Interviewer: The target is Toxin, a protein from Marinomonas, and the binder is a minibinder of 90 residues.

Target sequence: MKGFALEISAIAQKDLEHIYQYSLSEWGVHRASHYLSAIQSKLIELSDNPKMGQERPDLLTNTRIVFVGSHIIFYLITEQRLEILRVLHERQDQINYFEQ

Starting binder sequence: MSELAKEIKKLVKEGKWKELVELAKKQDFKNDIVKALRFSPGFFEAIDSVPKEKKKEAKKEFKELLERAIKEAPESKVFFKATIKYIESL

The two are predicted to dock like this:
């Protein structure tokens, strides 16, 4: 197996839960589940190809991002590990979040 | 791409949901969150193509596997819960 070991940070787990609950309340189960499935598929794709995301060293050293739907997955690559840091809406002020 | 991921995609494309269930039963998801994650989009996609008369059986089998995934790979449980809720809504 050549994929990276995937880790989802405690904060990113909460980000994902909030996305799901918000999506359920706004769109109902069908659309919310499709949206979560798209995010899940992107995480799998990342584990197979960790360097596919755009480098964002302006946020944190070794940080990369990839887009899915209206959200951005923020992650790090270390030796054979892929750590999901955050999953934030594309309209959130990403620089203020990391610089604050 | 892993050989497992290729097999899952093939089984889903061919509508072979029973074979997908049996493949998942062979796996140990502990300490391999990606392995667990590979199956639930497959179940999500496969359930739509299950024949009407078999759909109740497929829902039960998929739900049981997803519940196991929640226990064995809890970091990603939101995805398995979302797939369960989708399946239950059908």

Every structure and every verdict on binding here comes from a structure prediction model's view of the interface; nothing has been measured in a lab. The first round is I33L, on the binder's third helix. Does it increase predicted binding, decrease it, or leave it unchanged?

Designer: Unchanged, by the prediction, so the starting design remains the template. Ile33 rests against the target's Leu6. Leu33 keeps that contact and adds one with the target's Ile8. Both side chains are greasy and the same size, which probably explains why so little changes.

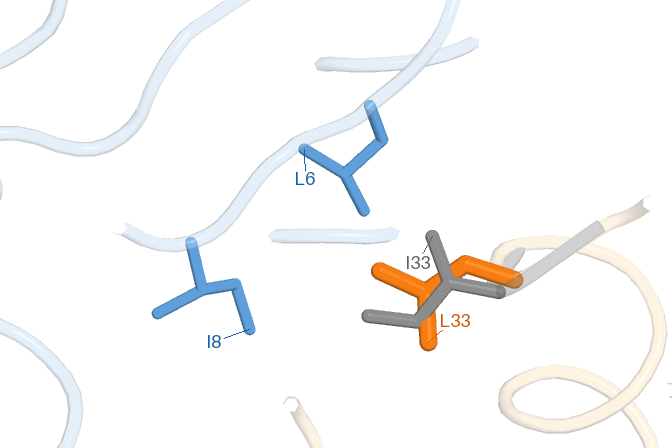
I33L on the binder, drawn with the target's Leu6 and Ile8; the old side chain is gray, the new one orange and the target's residues blue. In every panel, a dashed line is a polar contact in that particular model; the text follows the consensus of the predictions, so the two can differ.

Interviewer: Next is Y86T, on the fifth helix. Would swapping it into the template improve the predicted binding?

Designer: No, it's predicted to be a lateral change, and the template stays as it is. Tyr86 lies against the target's His30, Ser33 and His34. Thr86 is much smaller and keeps only Ser33, now through a hydrogen bond. The binder's Phe44 also loses its contacts with the target's Ser33, His34 and Ser37. That looks like a lot to give up for no predicted cost, and the contacts don't explain it.

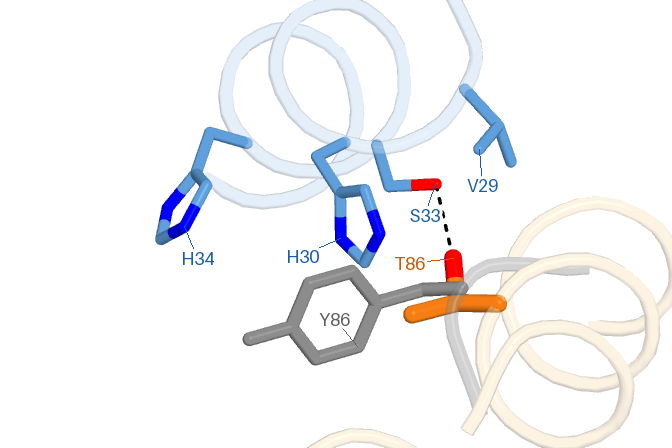
Y86T on the binder, drawn with the target's Val29, His30, Ser33 and His34.

Interviewer: F79L is also on the fifth helix. Is it predicted to bind better or worse than the template?

Designer: Worse, according to the prediction, so Phe79 stays. Phe79 touches five target residues: Leu16, Leu36, Ile39, Gln40 and Leu43. Leu79 reaches only Leu36 and Gln40. The backbone of the binder's Leu37 also loses its hydrogen bond to the target's Gln40, while the binder's Pro41 gains a contact with Ile44. The likely reason is size: leucine is greasy too, but it fills less of this oily patch than a phenylalanine ring.

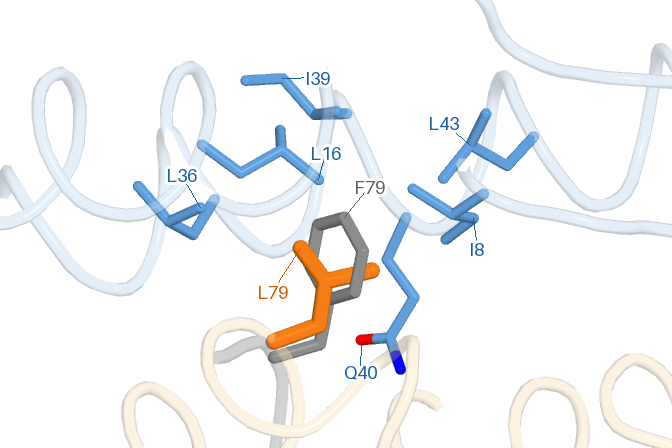
F79L on the binder, drawn with the target's Ile8, Leu16, Leu36, Ile39, Gln40 and Leu43.

Interviewer: K81F puts an aromatic ring two positions further along the same helix. Increased, decreased or unchanged?

Designer: Unchanged, as far as the model can tell, and the template keeps Lys81. That lysine has almost no contact with the target, just a brush against Tyr20. Phe81 settles against Tyr20 properly, but the binder's Lys85 lets go of the target's Leu24 and Val29. The new contact may simply offset the lost ones.

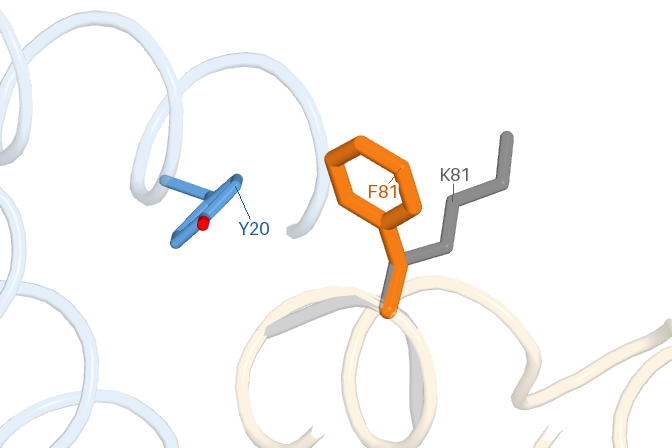
K81F on the binder, drawn with the target's Tyr20.

Interviewer: This round has two mutations, F79L and K85Y, both on the fifth helix. Would the pair improve the predicted binding?

Designer: No, it's a large predicted setback, and the template is kept. Leu79 again holds only the target's Leu36 and Gln40, and the Leu37 backbone bond to Gln40 is lost again. At 85, the lysine's contacts with the target's Leu24 and Val29 give way to a tyrosine against Tyr20. F79L alone is predicted to be worse, but not by this much, so K85Y probably adds to the harm. It has no round of its own to confirm that.

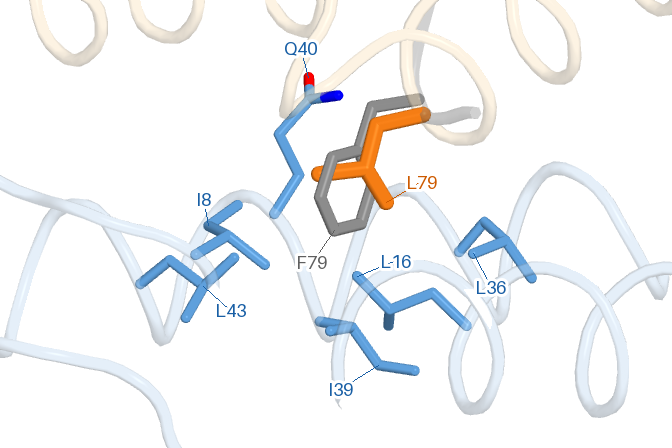
F79L, from the round pairing it with K85Y, drawn with the target's Ile8, Leu16, Leu36, Ile39, Gln40 and Leu43.

Interviewer: Now F79L comes with S89R, near the end of the fifth helix. Better or worse than the template?

Designer: Far worse, on the prediction, so neither mutation is carried forward. Leu79 touches Leu36 and Gln40 on the target, and its backbone now hydrogen-bonds to Gln40, but Leu16, Ile39 and Leu43 are still left uncovered. Ser89 hardly meets the target, whereas Arg89 lies along Val29. A charged side chain gains little from an oily neighbor, which may be part of the problem, though S89R is never tried alone.

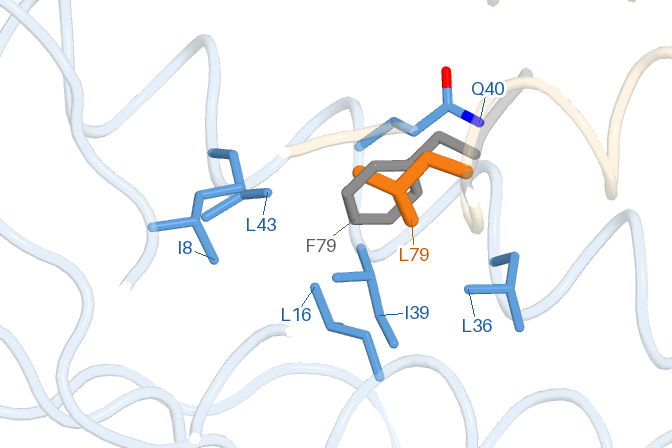
F79L, from the round pairing it with S89R, drawn with the target's Ile8, Leu16, Leu36, Ile39, Gln40 and Leu43.

Interviewer: The next pair is E75R, in the loop before the fifth helix, and F79V. How would you classify the effect?

Designer: Decreased, and by a wide margin in the prediction; the template stands. In the template, Glu75 sits against the target's Gln13, and Phe79 covers its five residues. With both changed, the model can't place either new side chain with confidence, so there are no new contacts to read. Valine is smaller still than leucine, which fits the idea that position 79 needs bulk, but the pair can't say how much of the damage belongs to E75R.

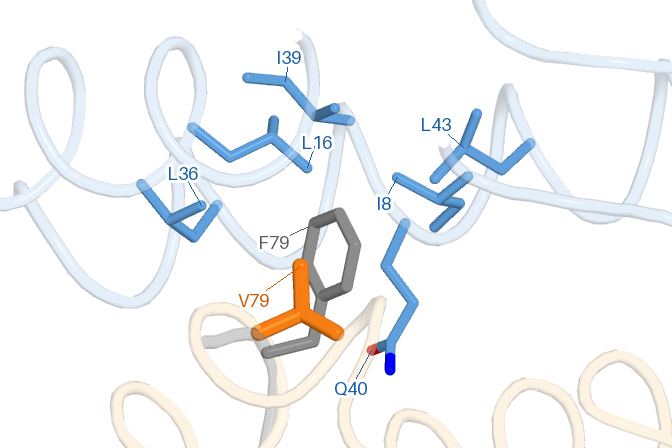
F79V, from the round pairing it with E75R, drawn with the target's Ile8, Leu16, Leu36, Ile39, Gln40 and Leu43.

Interviewer: I33L returns, this time with K85D on the fifth helix. Would this pair improve the predicted binding?

Designer: Yes, the model predicts an improvement, and the template now carries Leu33 and Asp85. Leu33 touches the target's Leu6 and Ile8, as before. Lys85 gives up Leu24 and Val29, and Asp85 instead hydrogen-bonds to the target's Tyr20. Since I33L alone changes nothing noticeable, K85D probably matters most, perhaps because a polar partner suits Tyr20's hydroxyl. A joint effect isn't ruled out.

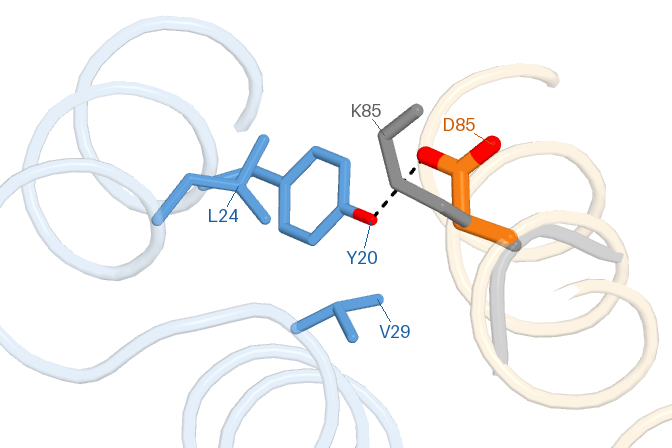
K85D, from the round pairing it with I33L, drawn with the target's Tyr20, Leu24 and Val29.

Interviewer: P41E is on the third helix. Does it come out better or worse than this new template?

Designer: Better, again as a prediction, so Glu41 joins the template. Pro41 only leans on the target's Gln40. Glu41 hydrogen-bonds to Ser41 and also touches Ile44. Elsewhere, the binder's Leu37 gains Leu43 but loses its backbone bond to Gln40, and the binder's Ser89 gains Val29. A likely reason is that glutamate can hydrogen-bond through its side chain and proline can't.

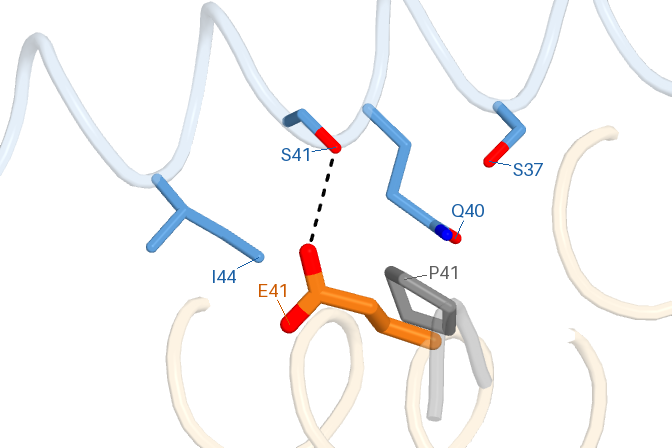
P41E on the binder, drawn with the target's Ser37, Gln40, Ser41 and Ile44.

Interviewer: Two third-helix mutations come next, L33F and R38Y. Increased, decreased or unchanged?

Designer: Unchanged, in the model's estimate, and the template keeps Leu33 and Arg38. Phe33 meets the same target residues as Leu33: Leu6, Glu7 and Ile8. Arg38 touches Ile44 and forms a salt bridge with Asp48; Tyr38 keeps Ile44 but has no charge to pair with Asp48. Two smaller contacts go as well, Leu37 with the target's Leu43 and Glu75 with its Gln13. The contacts don't show why these losses come at no predicted cost, and one mutation may be masking the other.

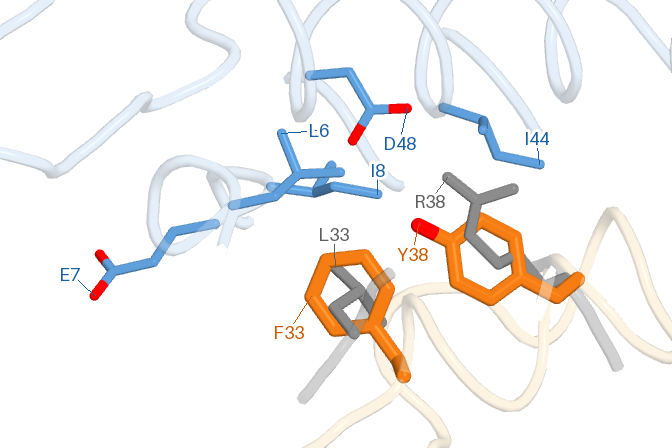
L33F and R38Y on the binder, drawn with the target's Leu6, Glu7, Ile8, Ile44 and Asp48.

Interviewer: E41S and F79Y are tried together. Would they improve the template?

Designer: No, the prediction calls it a sideways move, so both positions stay as they are. Tyr79 keeps all five of Phe79's target contacts, as you might expect from another large aromatic ring. Ser41 is shorter than Glu41 and loses both the hydrogen bond to the target's Ser41 and the firm contact with Ile44. The binder's Ser89 also leaves Val29. The two effects can't be separated here.

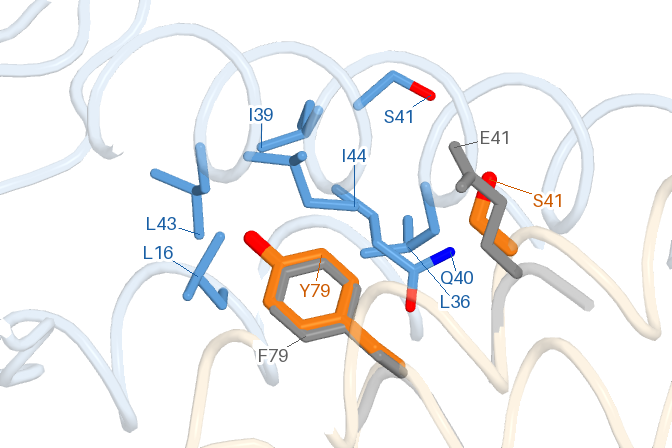
F79Y and E41S on the binder, drawn with the target's Leu16, Leu36, Ile39, Gln40, Ser41, Leu43 and Ile44.

Interviewer: E75L takes the charge off that loop position. Better or worse?

Designer: Neither; the two are predicted to be about the same, and Glu75 stays in the template. Glu75 and Leu75 both rest against the target's Gln13. With that one contact unchanged, a level result is unsurprising.

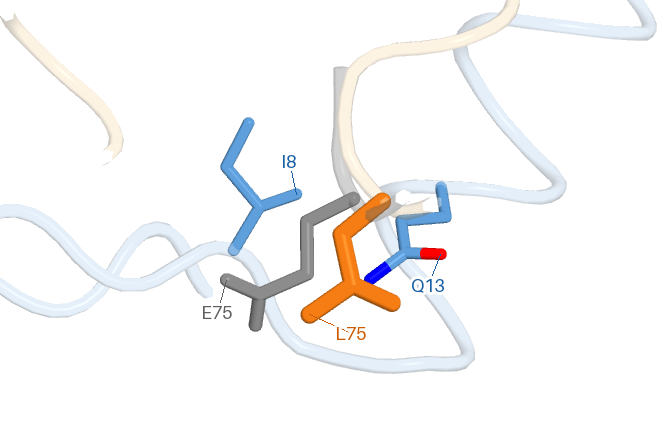
E75L on the binder, drawn with the target's Ile8 and Gln13.

Interviewer: L37F enlarges a residue in the middle of the third helix. How does it classify?

Designer: Decreased, by the prediction, so Leu37 stays. Leu37 touches the target's Gln40, Leu43 and Ile44. Phe37 keeps all three and adds Leu6 and Ile8, so it has more contacts and still ranks lower. The one recorded loss is the hydrogen bond from the binder's Ser40 to Gln40. Perhaps the larger ring crowds its surroundings, but the contacts alone don't settle it.

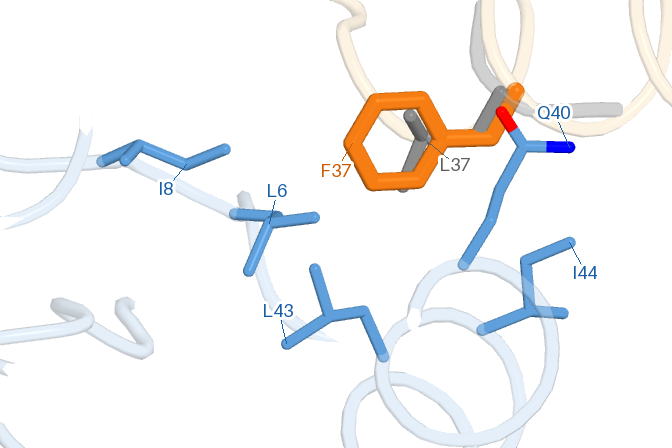
L37F on the binder, drawn with the target's Leu6, Ile8, Gln40, Leu43 and Ile44.

Interviewer: L33P puts a proline on the third helix. Would that swap improve the predicted binding?

Designer: Yes, it's a predicted improvement, and Pro33 enters the template. Leu33 touches the target's Leu6, Glu7 and Ile8, while Pro33 only grazes Leu6. The binder's Leu37 also loses Leu43. In return, the side chain of the binder's Glu75 hydrogen-bonds to the backbone of the target's Ile8. That new bond may help, but it's hard to see it accounting for the whole gain.

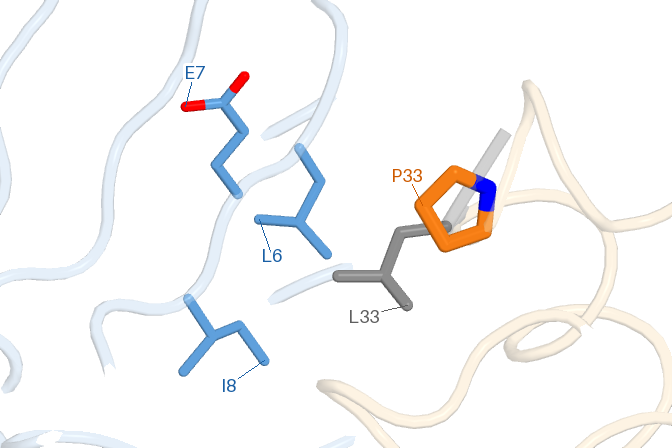
L33P on the binder, drawn with the target's Leu6, Glu7 and Ile8.

Interviewer: S40Q and F44Q together put two glutamines on the third helix. Better or worse than the template?

Designer: Worse, the model predicts, and neither is kept. Ser40 hydrogen-bonds to the target's Gln40, but Gln40 on the binder merely skims it. Phe44 covers the target's Ser33, His34 and Ser37, while Gln44 keeps only a hydrogen bond to Ser37. Glu41 loses Ile44 too. There are gains: the Leu37 backbone bonds to the target's Gln40, Ala82 meets Ser33, and Ser89 hydrogen-bonds to His30. They don't appear to make up the difference, and the pair doesn't show which mutation costs more.

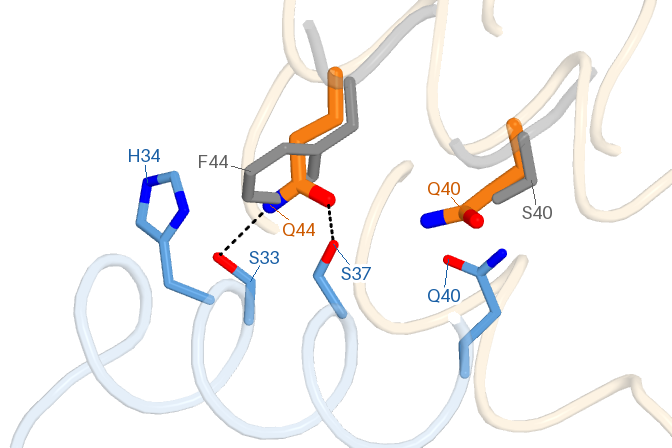
F44Q and S40Q on the binder, drawn with the target's Ser33, His34, Ser37 and Gln40.

Interviewer: F44P changes position 44 by itself. Increased, decreased or unchanged?

Designer: Unchanged, as predicted, so the template keeps Phe44. Pro44 has no lasting contact with the target, so Ser33, His34 and Ser37 all lose Phe44, and the binder's Tyr86 drops Ser33 and His34 as well. On the other side, the Leu37 backbone bonds to Gln40, Glu41 touches Gln40, and Glu75 reaches Ile8. Those gains may balance the losses.

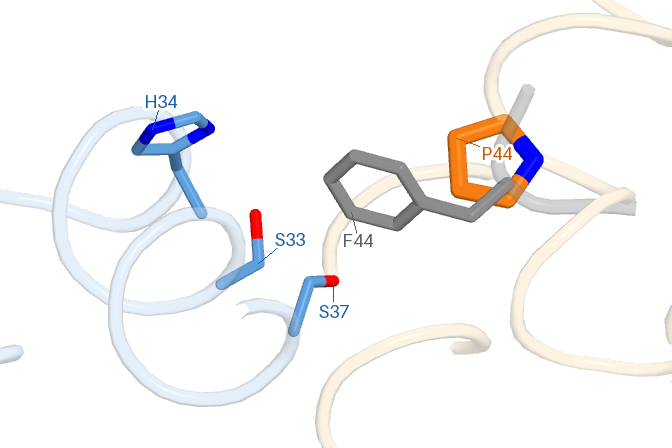
F44P on the binder, drawn with the target's Ser33, His34 and Ser37.

Interviewer: Where does that leave the design?

Designer: The overall best is the template with I33P, P41E and K85D relative to the start. It's predicted to bind far better than the starting design, and the model is confident in the interface.

Final binder sequence: MSELAKEIKKLVKEGKWKELVELAKKQDFKNDPVKALRFSEGFFEAIDSVPKEKKKEAKKEFKELLERAIKEAPESKVFFKATIDYIESL

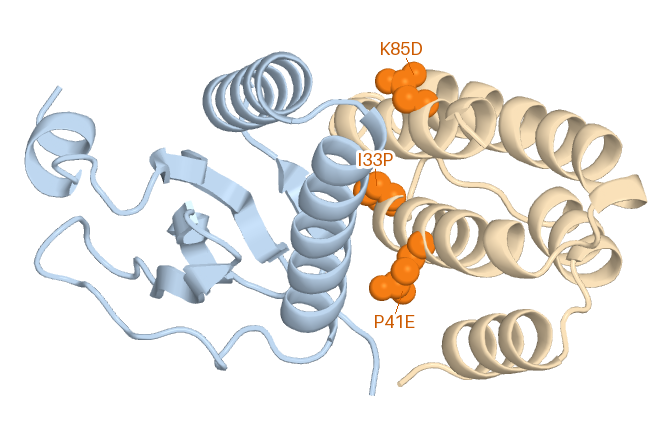
The whole final complex, with the target in pale blue, the binder in pale orange, and the side chains that differ from the start, at 33, 41 and 85, as orange spheres.

Interviewer: So what does this target want from a binder?

Designer: Above all, the predictions favor a large aromatic at 79, against the target's Leu16, Leu36, Ile39, Gln40 and Leu43. Leucine there is predicted to be worse even alone, and valine fares badly in a pair. Tyrosine keeps the contacts and holds level, though only alongside E41S.

At 85, they favor a short acidic side chain that can hydrogen-bond to the target's Tyr20, with the caveat that K85D arrives with I33L. Tyrosine there looks unpromising, but it's seen only beside F79L. At 41, glutamate is favored over proline; serine is level only when paired with F79Y. At 37, leucine is favored over the bulkier phenylalanine, so extra contacts aren't a goal in themselves.

Position 33 is forgiving, and proline is the predicted best there, for reasons the contacts only partly show. At 75, glutamate and leucine rank alike, but glutamate can also bond to the backbone of Ile8 in the final design. Tyr86 and Phe44 look replaceable one at a time, by threonine and proline respectively. Changing Ser40 and Phe44 to glutamine together is best avoided.

Val34, Val78 and Ala82 also line the final interface, but no round changes them, so keeping them small and greasy is only the cautious choice.